Designing a nanobody against a Bacillus sigma-70 region 2 protein

The target is an RNA polymerase sigma-70 region 2 domain-containing protein from Bacillus, or possibly one domain of it: MIRVKDIEIVEGLRKQDMLALHTAIDRYGDLIYKVVHSVLDTAHSKVLVDECVDDILLIVWYNISSYDEKRGKFRNWLISVAKFKAIDYKRKSNKVYQLQEFQQKIYVEGKNVNLTKYEGILSVNIFWEF

The starting nanobody is: QVQLQESGGGLVQAGGSLRLSCAASGGTSFIKLMAWFRQAPGKAREFAAGINVRSGSTDYEDSVKGRFTISRDNAKNTMYLQMNSLKPEDTAVYYCAANVNFLGSGSFRESNFYYWGKGTQVTVSS

Predicted structure:
């Protein structure tokens, strides 16, 4: 049995080759779903799970440049991306009614913090700490 | 990996009806679009009908509008094509196709479909 190596999948994704995306889904799609389900348990709707999986695949497609083979295996990077997004989705679903109180505290402390910008930058870097 | 199996093709007299089925298995949670394409003898394969699995939205090639109806049973992961008022021009191999493209294309262009069935023959006699 001869399998396309992960490095070939990564190289194809860097060139935005759709065949590489389909190969990644065929090989790692069940893993992505398992990771998302382990965080977003059966209490979350199928629609929310599907949206989370879509976001994970969008990150893989548009942020593959942040993956570095020298820092770890592609599979492990993919698990980290999936965990991060699933945790993010879980926090959003649990925090709706408390969100304004925490945001007000951040702004009242005299910090004009651009949380969206910092979170975006941190999200890309965090994928490597796992 | 997604696998597709067509059934329901056959020989029918003009004016008659057929119902095609396409059973999907393996990785079906990733399917966004399903479609029927057809290829008449000596011609290029062309889009016939398509369905967005999440929204239920459908689209049809102009020559089949009003005669063909696409539908899906989500519980069985099976897509259907009801073909009524069949004409000899409908004679073709009918292929089931699926895509898992998450990049925003709702288009039923052939190049957007990665997964294909083997096809089922439909023959409409005069």
């Amino acid at each position: 049995m001869i399998r396309v190596k992960d490095i070939e999948i990564v190289e194809g994704l860097r060139k935005q080759d759709m065949l590489a995306l389909h190969t990644a889904i065929d090989r790692y799609g069940d893993l992505i779903y398992k990771v998302v389900h382990s965080v977003l348990d059966t209490a979350h709707s199928k629609v929310l799970v599907d949206e989370c999986v879509d976001d994970i695949l969008l990150i893989v497609w548009y942020n593959i440049s942040s993956y570095d083979e020298k820092r770890g295996k592609f599979r492990n990077w993919l698990i980290s991306v999936a965990k991060f997004k699933a945790i993010d989705y879980k926090r959003k679903s649990n925090k709706v009614y408390q969100l304004q109180e925490f945001q007000q505290k951040i702004y009242v402390e005299g910090k004009n913090v651009n949380l969206t910008k910092y979170e975006g930058i941190l999200s890309v870097n965090i994928f490597w700490e796992f | 990996q997604v696998q597709l199996q067509e059934s329901g093709g056959g020989l029918v007299q003009a004016g008659g009806s057929l119902r095609l089925s396409c059973a999907a298995s393996g990785g079906t949670s990733f399917i966004k679009l399903m479609a029927w394409f057809r290829q008449a003898p000596g011609k290029a394969r062309e889009f016939a009908a398509g369905i967005n699995v999440r929204s239920g939205s459908t689209d049809y090639e102009d020559s089949v509008k009003g005669r063909f109806t696409i539908s899906r049973d989500n519980a069985k992961n099976t897509m259907y094509l009801q073909m009524n008022s069949l004409k000899p021009e409908d004679t073709a191999v009918y292929y089931c196709a699926a895509n898992v493209n998450f990049l925003g294309s709702g288009s039923f262009r052939e190049s957007n479909f990665y997964y294909w069935g083997k096809g089922t023959q439909v023959t409409v006699s005069s």

The site is helical, with a hydrophobic patch (target Met18, Ile25, Leu57 and Trp61) and several acidic residues (target Asp26, Asp30, Asp50 and Asp54). The nanobody meets the patch with Phe30 from its CDR1 loop and Phe102 and Leu103 from CDR3. Its Lys32 (CDR1) and Arg54 (CDR2) pair with target Asp54, while its Tyr114 and Tyr115 (CDR3) rest against target His22.

All structures and effects on binding here are computed predictions, not laboratory measurements. Numbering runs sequentially along each chain and follows no antibody scheme. Every mutation is in the nanobody, and each variant is built from and compared with the best so far, called the working design.

Problem: What happens on changing phenylalanine 102 to aspartate, leucine 103 to isoleucine and tyrosine 115 to aspartate?

Solution: The variant ranks lower and has no reliable pose. Binder Phe102 originally touches target Ile25, Asp54 and Leu57, and binder Tyr115 hydrogen bonds to target Asp26. Both new aspartates would sit near acids, so repulsion is a plausible cause.

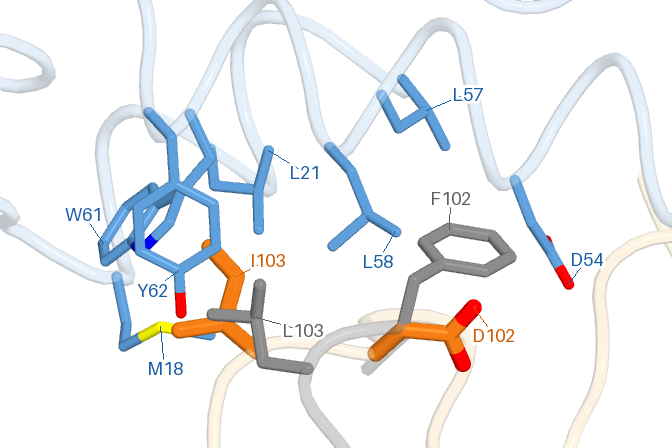
Leucine 103 to isoleucine and phenylalanine 102 to aspartate, overlaid on the earlier pose, with old side chains gray, new ones orange and target residues, including Asp54 and Trp61, blue. Here and below, any dashes link polar atoms that lie close in one sampled model; some don't hold up in repeat predictions, and the text doesn't count them.

Problem: What about phenylalanine 102 to valine, leucine 103 to isoleucine and tyrosine 114 to arginine?

Solution: It underperforms in silico, and its placement is uncertain. Valine may be too short to cover target Ile25, while arginine removes a ring that lies against target Leu19 and His22.

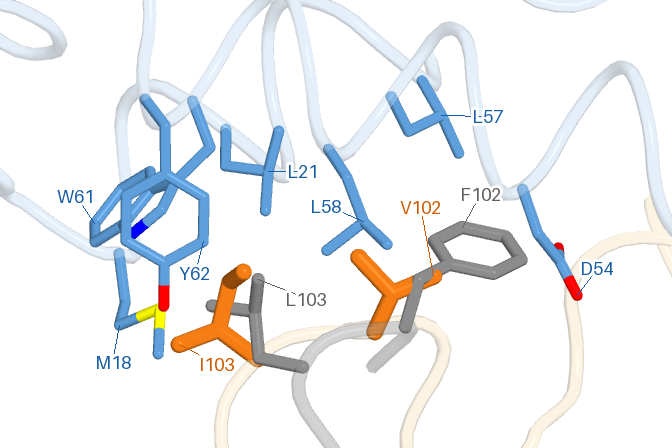
Leucine 103 to isoleucine and phenylalanine 102 to valine, beside target Leu57 and Trp61.

Problem: How do serine 29 to threonine, leucine 103 to isoleucine and tyrosine 115 to asparagine fare?

Solution: The modelled interface deteriorates, leaving no dependable pose. Binder Leu103 fits against target Met18, Trp61 and Tyr62, where isoleucine, which branches nearer the backbone, may sit awkwardly. Asparagine may also fall short of target Asp26.

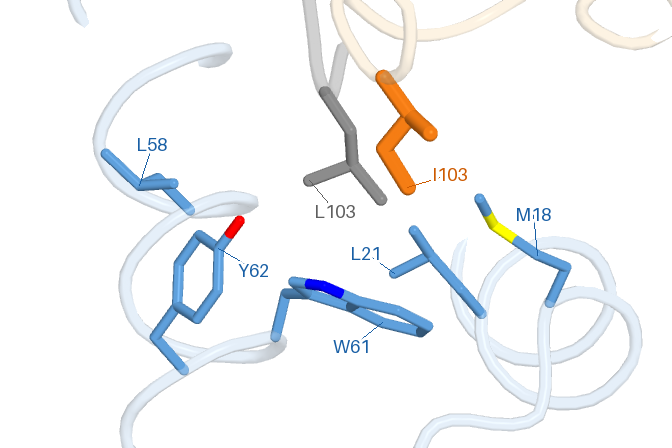
Leucine 103 to isoleucine, near target Met18, Trp61 and Tyr62.

Problem: What follows from lysine 32 to glutamine, arginine 54 to lysine and tyrosine 114 to glutamine?

Solution: The combination is predicted to be damaging. The new contacts are unclear, but a neutral binder Gln32 cannot keep the salt bridge to target Asp54, and Gln114 offers no ring to target His22.

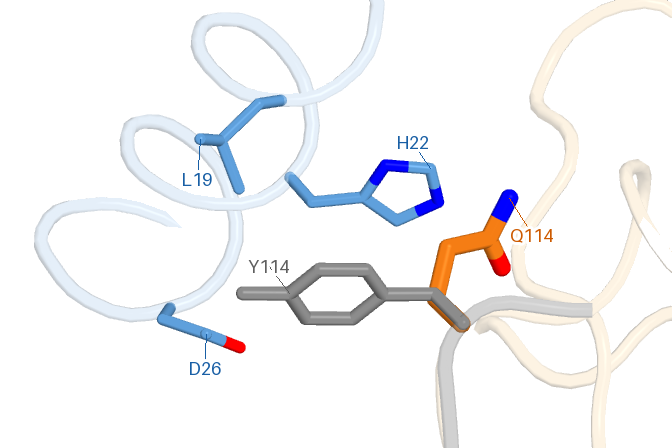
Tyrosine 114 to glutamine, overlaid on the earlier pose near target Leu19 and His22.

Problem: What do phenylalanine 30 to histidine, arginine 54 to serine and tyrosine 114 to isoleucine do?

Solution: This variant ranks lower and cannot be placed with confidence. Binder Phe30 nestles among target Ile25, Gly29, Tyr33, Val53 and Leu57, a greasy setting that probably suits polar histidine less. Serine also gives up a salt bridge to target Asp54.

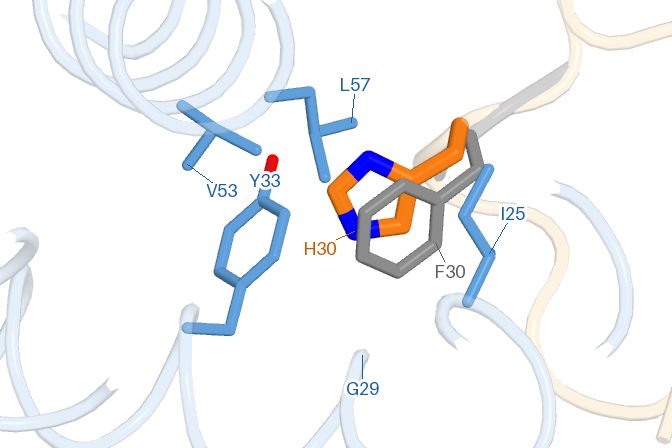
Phenylalanine 30 to histidine, overlaid on the earlier pose near target Ile25, Tyr33 and Leu57.

Problem: How about phenylalanine 30 to leucine, tyrosine 114 to phenylalanine and tyrosine 115 to phenylalanine?

Solution: These conservative mutations underperform in silico, with no settled pose. Binder Phe115 lacks the hydroxyl for a hydrogen bond to target Asp26, and leucine may cover the surface around target Gly29 less well than a flat ring.

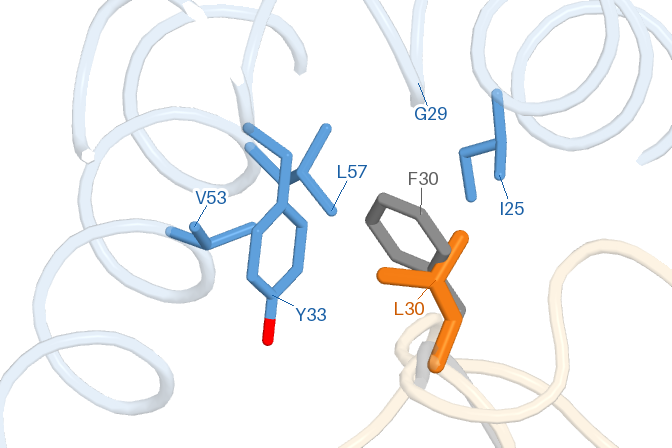
Phenylalanine 30 to leucine, overlaid on the earlier pose near target Gly29 and Val53.

Problem: What comes of phenylalanine 30 to tyrosine, arginine 54 to glutamate and asparagine 101 to phenylalanine?

Solution: The modelled interface deteriorates and its geometry becomes uncertain. Glutamate would face target Asp50 and Asp54, probably turning attraction into repulsion. The effects of the added hydroxyl, and of replacing binder Asn101 beside target Met18, cannot be separated out.

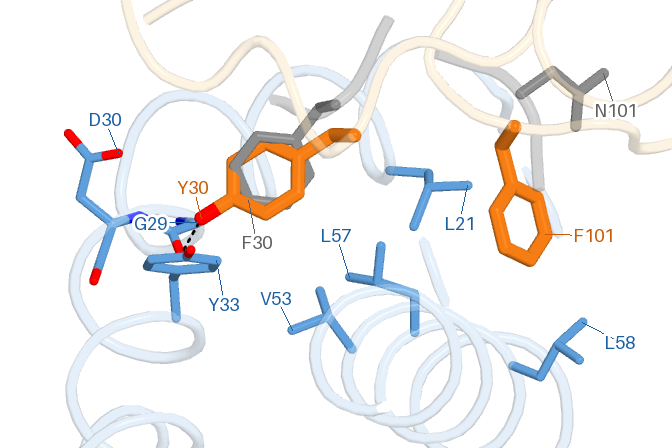
Phenylalanine 30 to tyrosine and asparagine 101 to phenylalanine, with target Leu21, Tyr33 and Leu57.

Problem: Where do serine 29 to isoleucine, phenylalanine 30 to serine and phenylalanine 102 to tyrosine lead?

Solution: The variant ranks lower, without a trustworthy pose. Losing the binder's Phe30 ring likely leaves a gap over target Ile25 and Leu57, and Tyr102 would bring a polar group to the same patch.

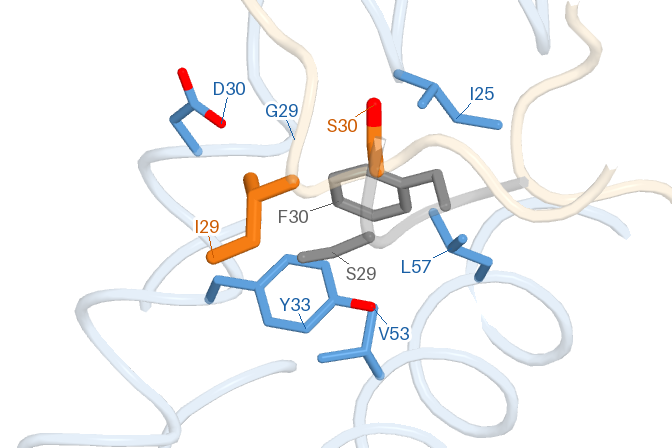
Phenylalanine 30 to serine and serine 29 to isoleucine, near target Ile25 and Tyr33.

Problem: What is the effect of arginine 54 to leucine, valine 100 to alanine and phenylalanine 102 to leucine?

Solution: They are predicted to be damaging, and no clear pose emerges. Binder Leu54 cannot form a salt bridge with target Asp54. Binder Val100 only grazes target His22 and Ile25, and alanine is shorter still. The starting nanobody remains the working design.

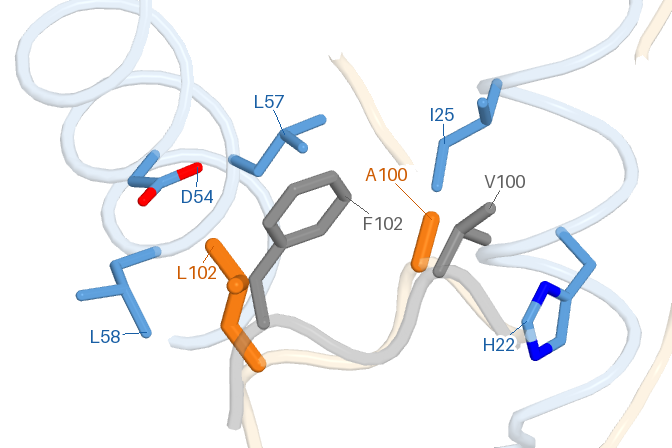
Phenylalanine 102 to leucine and valine 100 to alanine, near target His22, Ile25 and Leu57.

Problem: What happens with serine 29 to arginine, valine 100 to phenylalanine and phenylalanine 102 to isoleucine?

Solution: The variant outperforms in silico and becomes the working design. Binder Arg29 keeps serine's contact with target Tyr33 and adds a salt bridge to target Asp30. Binder Phe100 presses against target His22 and Ile25, which valine hardly reaches. Binder Ile102 stays on target Ile25 but trades Asp54 and Leu57 for Leu21. Charge pairing and fuller packing may both contribute.

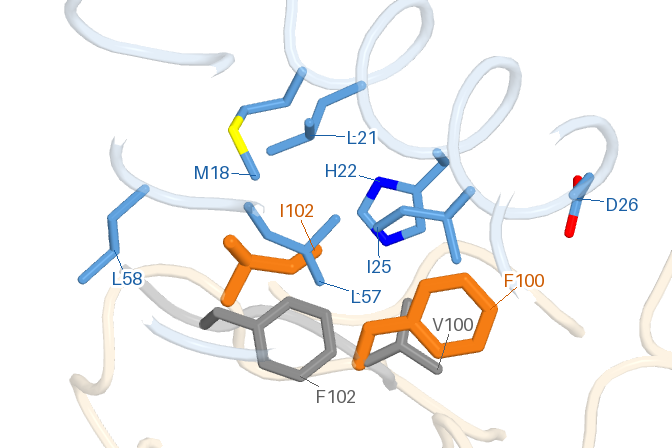
Phenylalanine 102 to isoleucine and valine 100 to phenylalanine, near target Leu21, His22 and Ile25.

Problem: How do arginine 29 to phenylalanine, arginine 54 to leucine and phenylalanine 100 to aspartate compare?

Solution: The variant ranks far lower, with its position unresolved. It lacks the arginines that pair with target Asp30 and Asp54, and would put a negative charge against hydrophobic target Ile25.

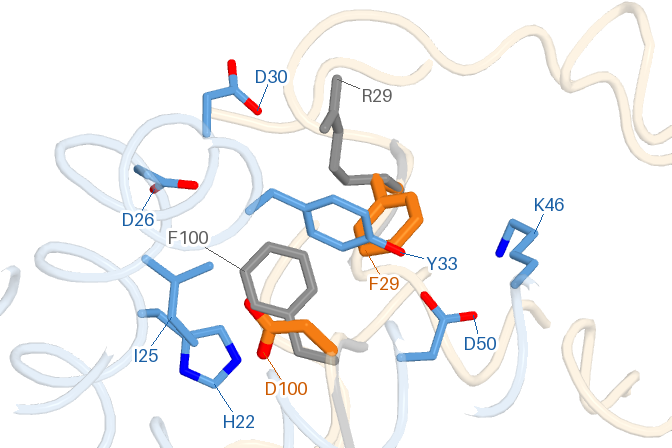
Arginine 29 to phenylalanine and phenylalanine 100 to aspartate, overlaid on the earlier pose near target Ile25 and Asp30.

Problem: What about lysine 32 to phenylalanine, asparagine 99 to leucine and leucine 103 to lysine?

Solution: The modelled interface deteriorates sharply, and the pose is unreliable. Binder Asn99 only brushes target His22, so likelier causes are the lost salt bridge to target Asp54 and a charge replacing leucine against target Met18 and Trp61.

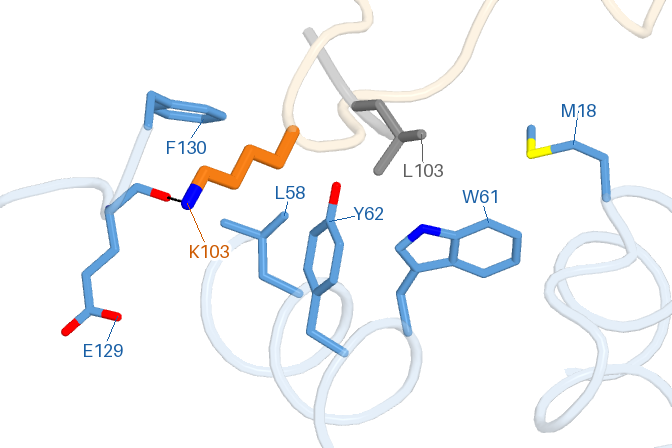
Leucine 103 to lysine, near target Met18, Trp61 and Tyr62.

Problem: What results from phenylalanine 30 to methionine, phenylalanine 100 to valine and tyrosine 114 to lysine?

Solution: The set is predicted to be severely damaging. The new contacts are uncertain, but it removes rings that together cover target Met18, His22, Ile25 and Leu57, suggesting that broad aromatic packing matters here.

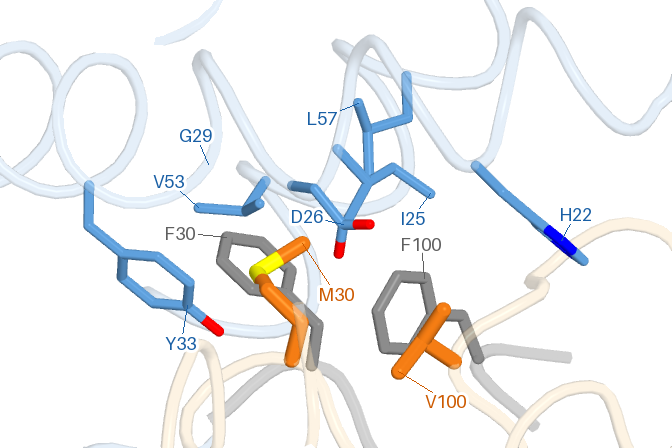
Phenylalanine 30 to methionine and phenylalanine 100 to valine, near target His22, Ile25 and Leu57.

Problem: What do serine 55 to arginine, asparagine 99 to serine and arginine 109 to alanine do?

Solution: This variant ranks far higher, and all three mutations join the working design. Binder Ser99 loses asparagine's faint contact with target His22, while binder positions 55 (CDR2) and 109 (CDR3) make no consistent target contact before or after. The contacts do not explain the gain.

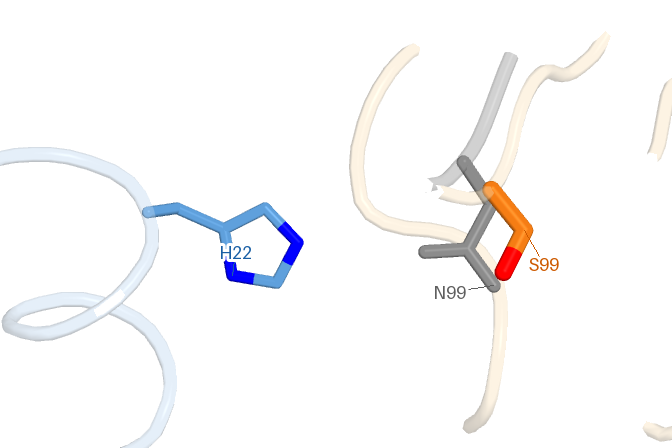
Asparagine 99 to serine, near target His22.

Problem: How do arginine 29 to serine, serine 99 to threonine and phenylalanine 100 to lysine fare?

Solution: The variant underperforms by a wide margin in silico. Binder Thr99 and the Lys100 backbone hydrogen bond to target His22, and the lysine forms a salt bridge with target Asp26 while still touching His22 and Ile25. Binder Asn101 reaches target Met18, and binder Ile102 shifts from target Ile25 to Leu57 and Leu58. These new contacts apparently cannot make up for losing the ring and the salt bridge from binder Arg29 to target Asp30.

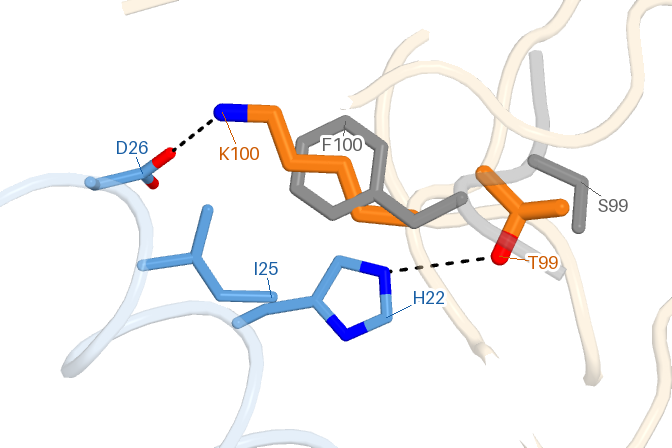
Phenylalanine 100 to lysine and serine 99 to threonine, near target His22, Ile25 and Asp26.

Problem: What follows from phenylalanine 100 to tyrosine, serine 105 to isoleucine and tyrosine 114 to phenylalanine?

Solution: They are predicted to be tolerated, ranking about the same, so the working design stays. Both rings keep their contacts, which may explain the tolerance, and binder Tyr100 adds a hydrogen bond to target Asp26. Binder position 105 still makes no lasting contact. Elsewhere, binder Ile102 gains target His22 and binder Phe30 loses target Tyr33.

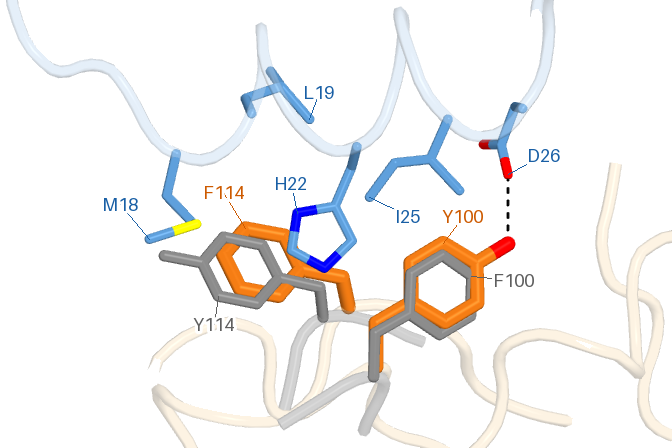
Tyrosine 114 to phenylalanine and phenylalanine 100 to tyrosine, near target Leu19, His22 and Asp26.

Problem: What is the effect of arginine 29 to lysine, isoleucine 102 to tryptophan and tyrosine 115 to arginine?

Solution: The modelled interface deteriorates greatly, with no convincing pose. Tryptophan may be too bulky for isoleucine's place against target Leu21 and Ile25. Lysine may pair less readily with target Asp30, and arginine removes a ring from target His22.

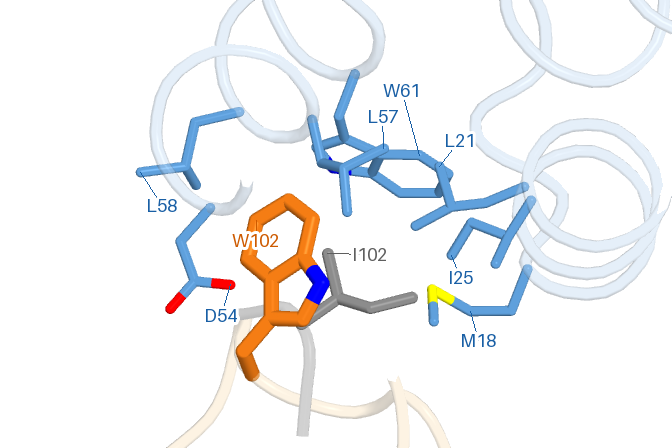
Isoleucine 102 to tryptophan, near target Leu21, Ile25 and Leu57.

Problem: What comes of arginine 29 to glycine, arginine 54 to histidine and phenylalanine 100 to aspartate?

Solution: The variant ranks far lower and cannot be reliably positioned. Glycine and mostly neutral histidine probably forfeit the arginines' salt bridges to target Asp30 and Asp54, while aspartate is a poor chemical match for target Ile25 and Asp26.

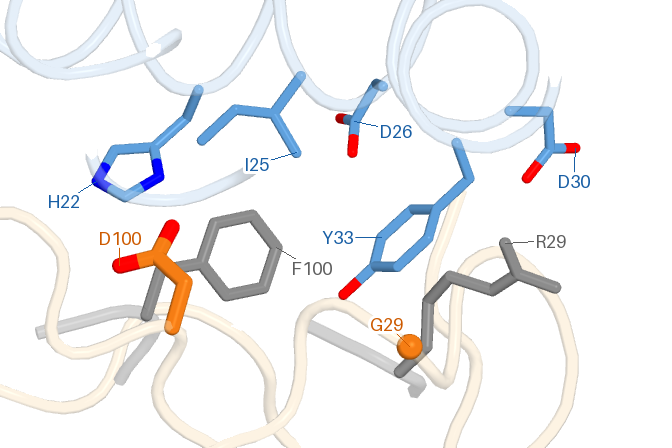
Phenylalanine 100 to aspartate and arginine 29 to glycine, near target Ile25, Asp26 and Asp30.

The best design overall carries Arg29, Arg55, Ser99, Phe100, Ile102 and Ala109. It ranks far higher than the start, although its predicted interface is only moderately confident.

Its sequence is: QVQLQESGGGLVQAGGSLRLSCAASGGTRFIKLMAWFRQAPGKAREFAAGINVRRGSTDYEDSVKGRFTISRDNAKNTMYLQMNSLKPEDTAVYYCAASFNILGSGSFAESNFYYWGKGTQVTVSS

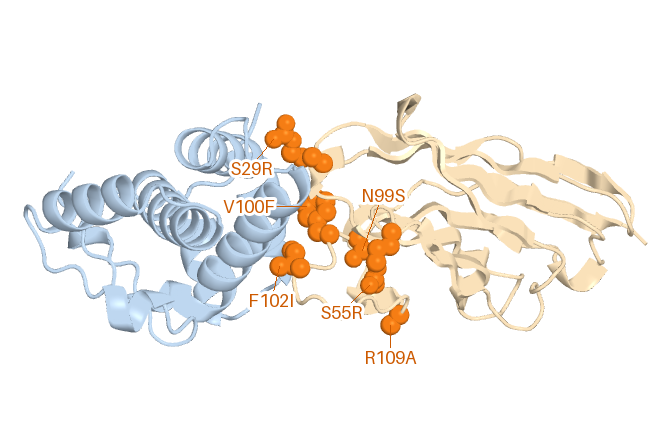
The final complex, with the target pale blue, the nanobody pale orange and side chains that differ from the start as orange spheres.

The predictions favor a binder that covers the hydrophobic patch and offers positive charges to the nearby acids. Binder Phe30 and an aromatic ring at 100 cover target Ile25, helped by Ile102, while binder Leu103 meets target Met18, Trp61 and Tyr62. Binder position 114 accepts tyrosine or phenylalanine against target His22, and binder Tyr115 hydrogen bonds to target Asp26. Binder Arg29 pairs with target Asp30, and binder Lys32 and Arg54 with target Asp54. Binder Arg55, Ser99 and Ala109 are favored as a group, for reasons the contacts leave open.

The predictions argue against adding acids at this interface, dropping those salt bridges, or replacing the packing residues with charged or small polar ones. Because every variant combines mutations, each single-position preference remains an inference.